User: How can a nanobody grip a site that mixes greasy helical side chains with a loop whose exposed backbone needs hydrogen-bond partners? The target is a DUF1127 domain-containing protein from Rhodobacterales.

Target sequence: MQTYDALPAPLRLWLGQAVLPWSPTSARRIWNTARARGLSENDALSMLSKAEAKTLSRDTFSTQIPRNF

Starting nanobody: EVQLLESGGGEVQPGGSLRLSCAASGFSIDNYTMSWYRQAPGKQREWVSTIYSFGITAYAESVKGRFTISRDNAKNTLYLQMSSLRAEDTAVYYCAAARKRRGSDERYNYWGQGTLVTVKP

Computed backbone of the complex, before any changes:
């Protein structure tokens, strides 16, 4: 338990897979909200994914780097 | 060499169906978040759908209920099943793969060249 400031492992994995550049603080806030509501870890990740989808739906310009370098 | 290659585009009547494929080479898609984008003539590229490596899917509101994203990790291929197609779905459709690299702000690591879908009026 000495990783008390580290993100929960499922959240860290989700951040590694996210489309948008989330701050850890923003992602953790959504995670904490879901967990406080009693949602499972998977449901919390779905909430993060839904939040990301909402942003993606608004942001038609944000594909700035289309190729691997 | 890394490549994403879309196929399955073509002309279709309104209400019709198409299935797009995106074959990946040079990397394994099972470790990546995969997305479809589209760009209609004279318009900006817009997000269509995403499937995360852990299986969660998301859709733009304009396609929800009509489009289904899926993947076949054994074939290293991403799919977009499109149904109930409309004229406004006419666009070049692009496949994209994202995995955050340490120390990178890059949103997507790889993009395909696109496949054209035309829905006749």
């Amino acid at each position: 338990m000495q990783t008390y400031d580290a993100l929960p492992a499922p959240l860290r994995l989700w951040l590694g897979q996210a489309v948008l550049p989330w701050s850890p603080t923003s992602a953790r806030r959504i995670w904490n909200t879901a967990r406080a509501r009693g949602l499972s870890e998977n449901d919390a990740l779905s909430m993060l994914s839904k939040a990301e989808a909402k942003t993606l739906s608004r942001d038609t310009f944000s594909t700035q780097i289309p190729r691997n370098f | 060499e890394v490549q994403l290659l879309e196929s399955g585009g073509g002309e279709v009547q309104p209400g019709g169906s198409l299935r797009l494929s995106c074959a990946a080479s040079g990397f394994s898609i099972d470790n990546y978040t995969m997305s479809w984008y589209r760009q209609a003539p004279g318009k900006q590229r817009e997000w269509v759908s995403t499937i995360y490596s852990f299986g969660i899917t998301a859709y733009a509101e304009s396609v929800k209920g009509r489009f289904t994203i899926s993947r076949d990790n054994a074939k290293n291929t991403l799919y977009l099943q499109m149904s109930s197609l409309r004229a406004e779905d006419t666009a070049v459709y692009y496949c994209a793969a994202a995995r955050k690299r340490r120390g990178s702000d890059e949103r997507y690591n790889y993009w395909g060249q696109g496949t054209l879908v035309t829905v006749k009026p």

Reply: It has to match both shape and polarity. Every structure and binding outcome here is computed, not measured. Each step makes replacements in the baseline, the best binder so far. Numbering runs sequentially along each chain, without an antibody scheme.

User: What happens with Tyr52 to Phe, Asn109 to Asp and Tyr110 to Asn?

Reply: The modelled interface deteriorates, so the baseline stays. Tyr52, in CDR2, rests against target Trp14 and Ser49 and hydrogen-bonds to Glu52, which Phe cannot do without a hydroxyl. In CDR3, Tyr110 bonds to target Asn68, while Asn109 only grazes the surface. The variant cannot be placed reliably, and no single replacement can be blamed.

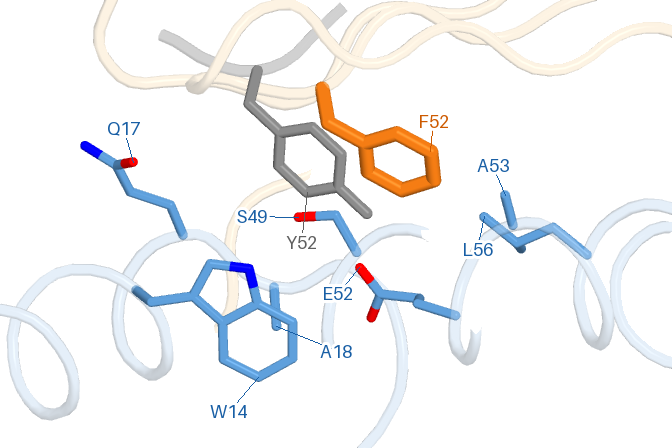
Tyr52 to Phe, with the old side chain gray, the new one orange and target residues, including Trp14 and Glu52, blue. The close-ups each come from a single predicted structure, whose polar contacts are dashed; the description keeps to bonds found in a majority of the models.

User: And Tyr52 to Ile, Ile56 to Lys and Arg107 to Asn?

Reply: This set is predicted to be damaging and is dropped. Besides removing the ring, it puts a charge where CDR2's Ile56 meets target Leu45 and Ser46, and removes the CDR3 arginine that pairs with target Asp59. Any of these could matter, but there is no dependable pose to inspect.

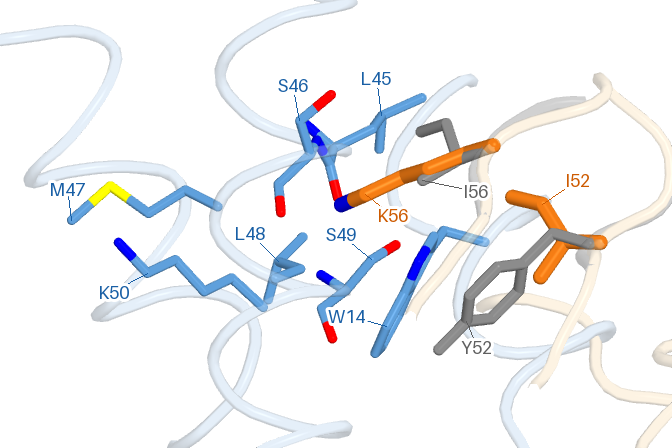
Tyr52 to Ile and Ile56 to Lys, overlaid on the earlier pose near target Trp14, Leu45 and Ser46.

User: What about Thr50 to Ile?

Reply: The modelled interface improves, giving a new baseline. At this CDR2 position, Thr just brushes target Leu56, while Ile also lightly reaches Val19 and Glu52. Nearby, binder Tyr52 gains target Gln17, and binder Phe54 trades target Trp14 for Leu13, so the benefit may be indirect.

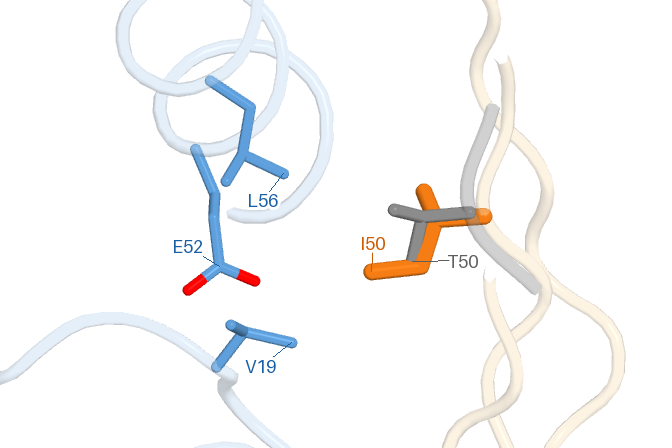
Thr50 to Ile beside target Val19, Glu52 and Leu56.

User: How do Lys100 to Phe and Asn109 to Met fare in CDR3?

Reply: They are predicted to be damaging, and neither is kept. Phe covers more of the target's Ala18 to Pro21 loop than Lys does, and Met skims target Gln64. However, binder Arg107 loses its salt bridge to target Asp59, and binder Tyr108 leaves target Val19. Those losses may outweigh the added packing.

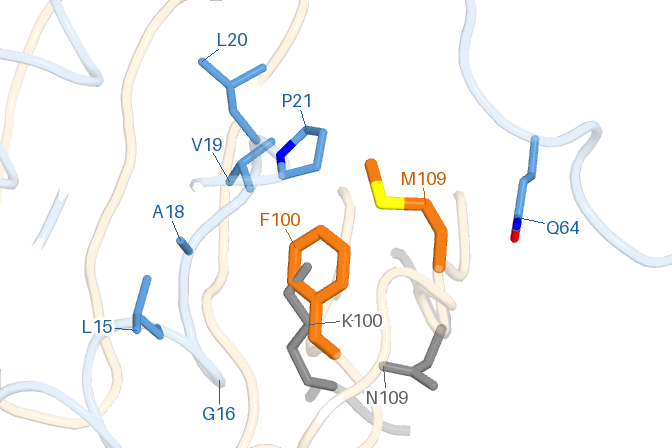
Lys100 to Phe and Asn109 to Met, with target Gly16, Val19, Pro21 and Gln64.

User: What about Thr33 to Gly with Ile50 to Leu?

Reply: The pair is predicted to be advantageous and joins the baseline. The contacts do not explain why: Gly gives up the hydrogen bonds from CDR1's Thr33 to target Gln17, and Leu makes the same faint contacts as Ile.

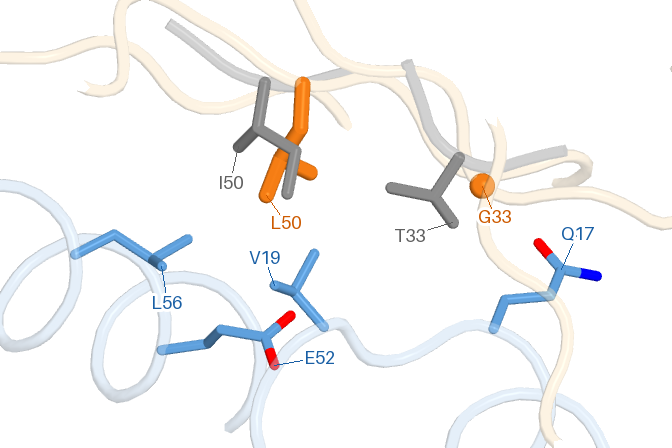
Thr33 to Gly and Ile50 to Leu near target Gln17, Val19 and Leu56.

User: And Gly33 to Asn?

Reply: The modelled interface deteriorates sharply, so Gly stays. Gly33 lies just within reach of target Gln17, and the variant has no trustworthy pose. Asn may fit poorly there, although the earlier Thr shows that a side chain can be accommodated.

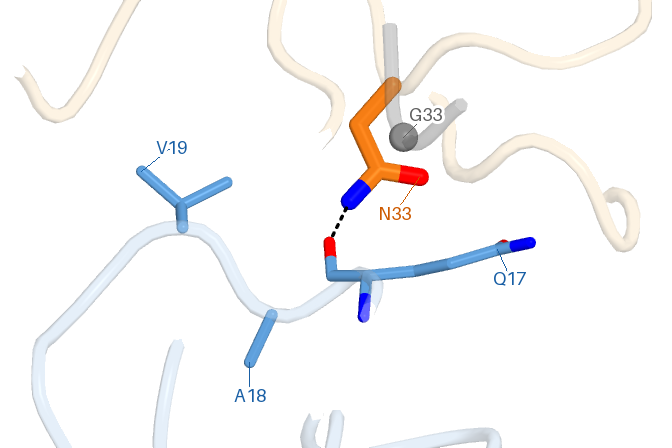
Gly33 to Asn beside target Gln17, Ala18 and Val19.

User: What follows from Ile56 to Thr and Arg107 to Val?

Reply: This step is predicted to be damaging and is set aside. The smaller, more polar Thr loses Ile's contact with target Leu45. Val lies along target Val19, Leu20 and Pro21 but cannot keep Arg's hydrogen bond to target Gln64. The pose also shifts, breaking the backbone bond between binder Lys100 and target Gly16.

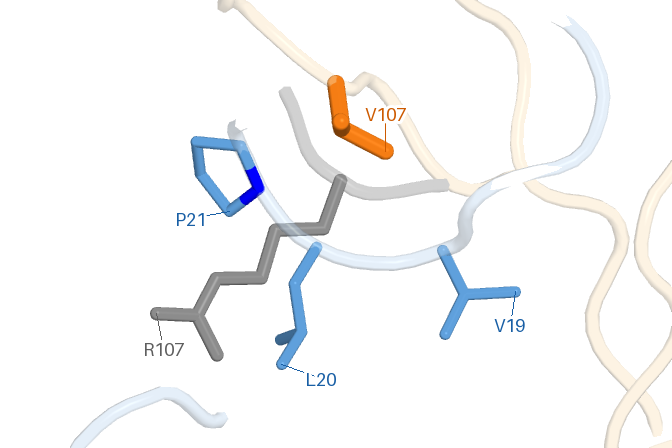
Arg107 to Val near target Val19, Leu20 and Pro21, with the old binder overlaid on the new pose.

User: What does Asn109 to Trp do?

Reply: It improves the modelled interface and is carried forward. Asn has no lasting contact, whereas Trp lies against target Val19 and Pro66, plausibly because its broad ring can span these nonpolar groups. Binder Asp105 also settles against target Pro21, Trp22 and Ser23.

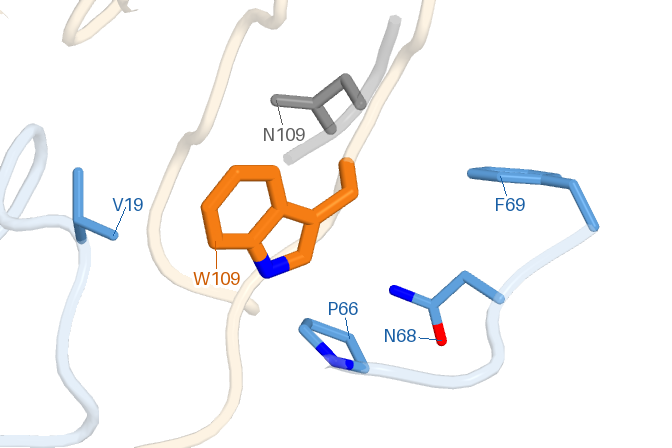
Asn109 to Trp with target Val19, Pro66, Asn68 and Phe69.

User: How about Tyr52 to Met, Ala98 to Gln and Asp105 to Arg?

Reply: Together they are predicted to be advantageous, and all enter the baseline. In CDR3, Gln98 keeps Ala's contact with target Val19 and adds a hydrogen bond to the backbone of target Gln17, while Arg105 adds one to that of target Pro21. Met stays against target Trp14 and Gln17 but loses the Glu52 bond. The new donors may supply the gain, though this step cannot separate the effects.

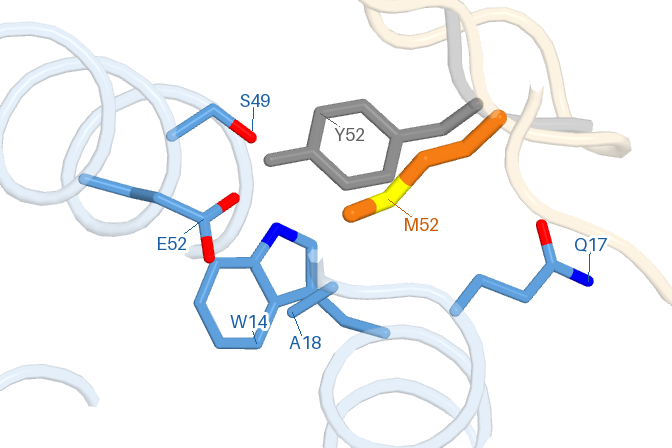
Tyr52 to Met among target Trp14, Gln17, Ala18 and Glu52.

User: And Trp109 to Leu?

Reply: The modelled interface deteriorates, and Trp remains. Trp touches both target Val19 and the tail at Ile65 and Pro66, whereas Leu meets only the tail, from Pro66 to Phe69. Binder Arg105 also loses packing. Bridging the two target segments seems to matter more than simply being hydrophobic.

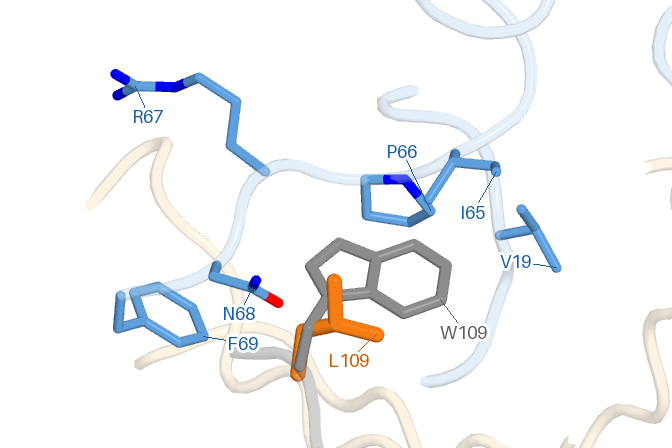
Trp109 to Leu with target Val19 and Ile65 through Phe69.

User: What about Leu50 to Thr?

Reply: The modelled interface improves, so Thr is adopted. Both make only glancing contacts, which leave the result largely unexplained, though binder Ser53 gains target Leu13. Since Thr ranks below Ile in an earlier background, the preference here may depend on the neighbours.

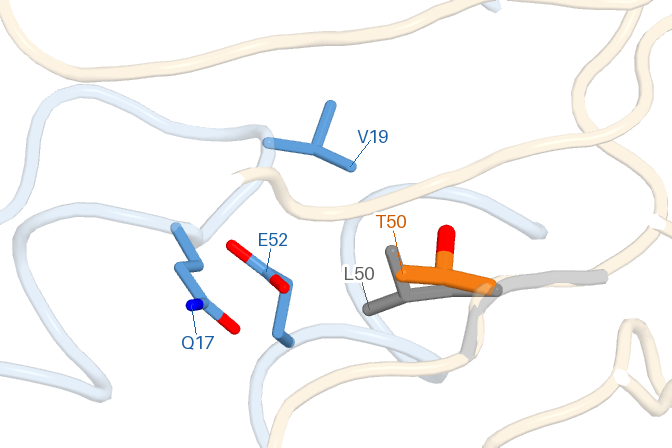
Leu50 to Thr near target Gln17, Val19 and Glu52.

User: How does Met52 to Ile fare?

Reply: It is predicted to be severely damaging and is discarded. Met fits against target Trp14, Gln17 and Ala18, while the Ile variant has no reliable placement. Ile branches next to the backbone, unlike Met or Tyr, which may make it awkward in this space.

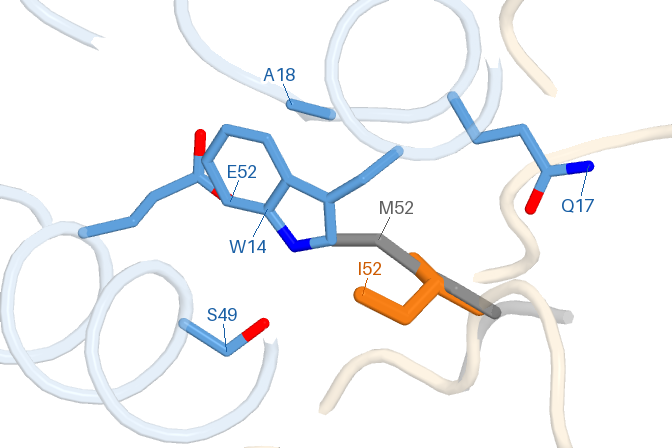
Met52 to Ile, overlaid on the earlier pose beside target Trp14, Gln17 and Ala18.

User: And Lys100 to Val?

Reply: The modelled interface deteriorates greatly, so Lys is retained. The backbone bond to target Gly16 survives, but Val does not reach target Tyr4 and Leu15, and binder Arg105 loses its bond to target Pro21. Lysine's long, flexible chain probably supplies packing that a short, branched one cannot.

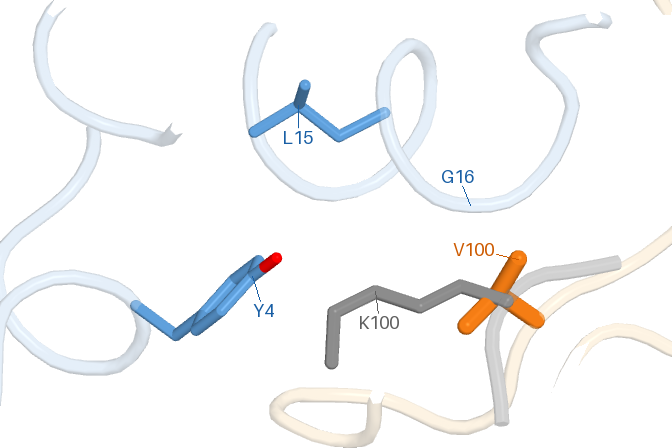
Lys100 to Val with target Tyr4, Leu15 and Gly16.

User: What about Met52 to Tyr with Tyr108 to Glu?

Reply: This combination is predicted to be advantageous and becomes the baseline. Tyr52 gives up target Ala18 but regains Ser49 and the hydrogen bond to Glu52, and binder Ile56 picks up target Asn42. Neither residue at CDR3 position 108 holds a steady contact. That makes Tyr the likelier contributor, although the added charge could also matter.

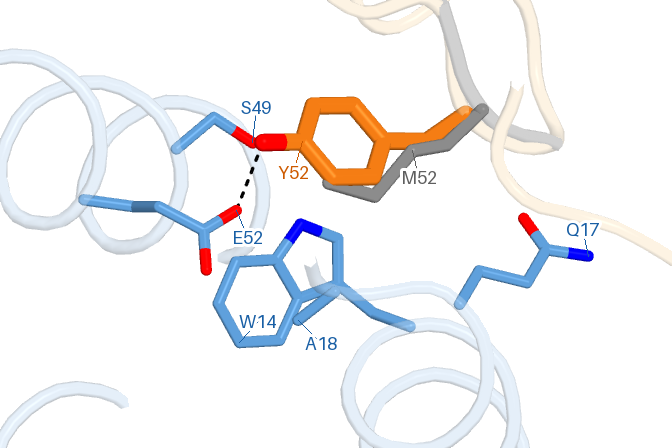
Met52 to Tyr among target Trp14, Gln17, Ser49 and Glu52.

User: What happens with Gln98 to Ala and Arg105 to Gly?

Reply: The predicted damage is large, and the baseline stands. Ala loses Gln's bond to the target's Gln17 backbone and its packing on Val19. Gly loses Arg's packing and its bonds to the target backbone at Pro21 and Phe69. This suggests that at least one of these long donors is important.

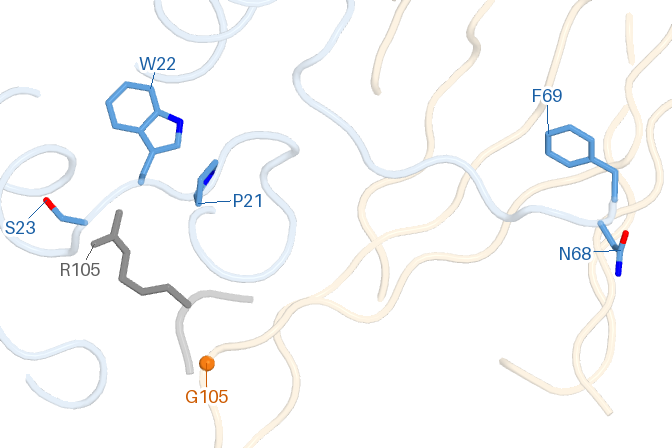
Arg105 to Gly near target Pro21, Ser23 and Phe69.

User: And Phe54 to Leu, Arg99 to Gln and Arg105 to Trp?

Reply: The modelled interface deteriorates, so none is kept. In CDR2, Leu54 holds target Pro10 and Leu13 but loses Leu45. CDR3 position 99 only grazes target Gly16 either way. Trp105 rests on target Pro24 without Arg's backbone bonds, so lost packing and lost bonding may both contribute.

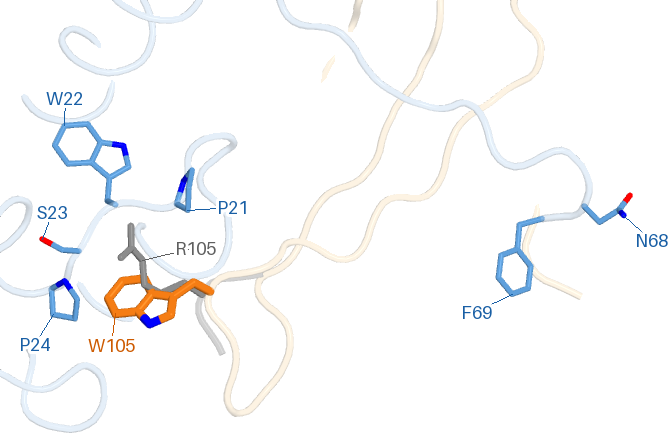
Arg105 to Trp with target Pro21, Pro24 and Phe69.

User: Which design ranks highest overall?

Reply: The best is this sequence: EVQLLESGGGEVQPGGSLRLSCAASGFSIDNYGMSWYRQAPGKQREWVSTIYSFGITAYAESVKGRFTISRDNAKNTLYLQMSSLRAEDTAVYYCAAQRKRRGSREREWYWGQGTLVTVKP

It differs from the start by Thr33 to Gly, Ala98 to Gln, Asp105 to Arg, Tyr108 to Glu and Asn109 to Trp. Its interface is confidently predicted and ranks far above the starting one.

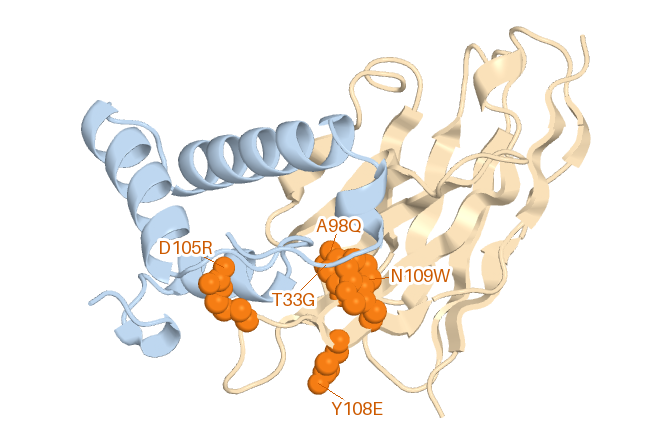
The final complex, with the target pale blue, the binder pale orange and side chains that differ from the start as orange spheres.

User: What does this target want from a binder?

Reply: On the target's helices, the predictions favor aromatic and nonpolar packing from binder Tyr52, Phe54, Ile56 and framework Trp47, with Tyr52 also bonding to target Glu52. Around the target's loop, they favor long donors that reach its backbone, as binder Gln98, Arg105 and Arg107 do. They also favor binder Lys100 stretching toward target Tyr4, and binder Trp109 covering target Val19.

They disfavor Asn in place of Gly at binder position 33, early branching as in Ile52 or Val100, the smaller Leu at 109, and stripping the donors from 98 and 105 together.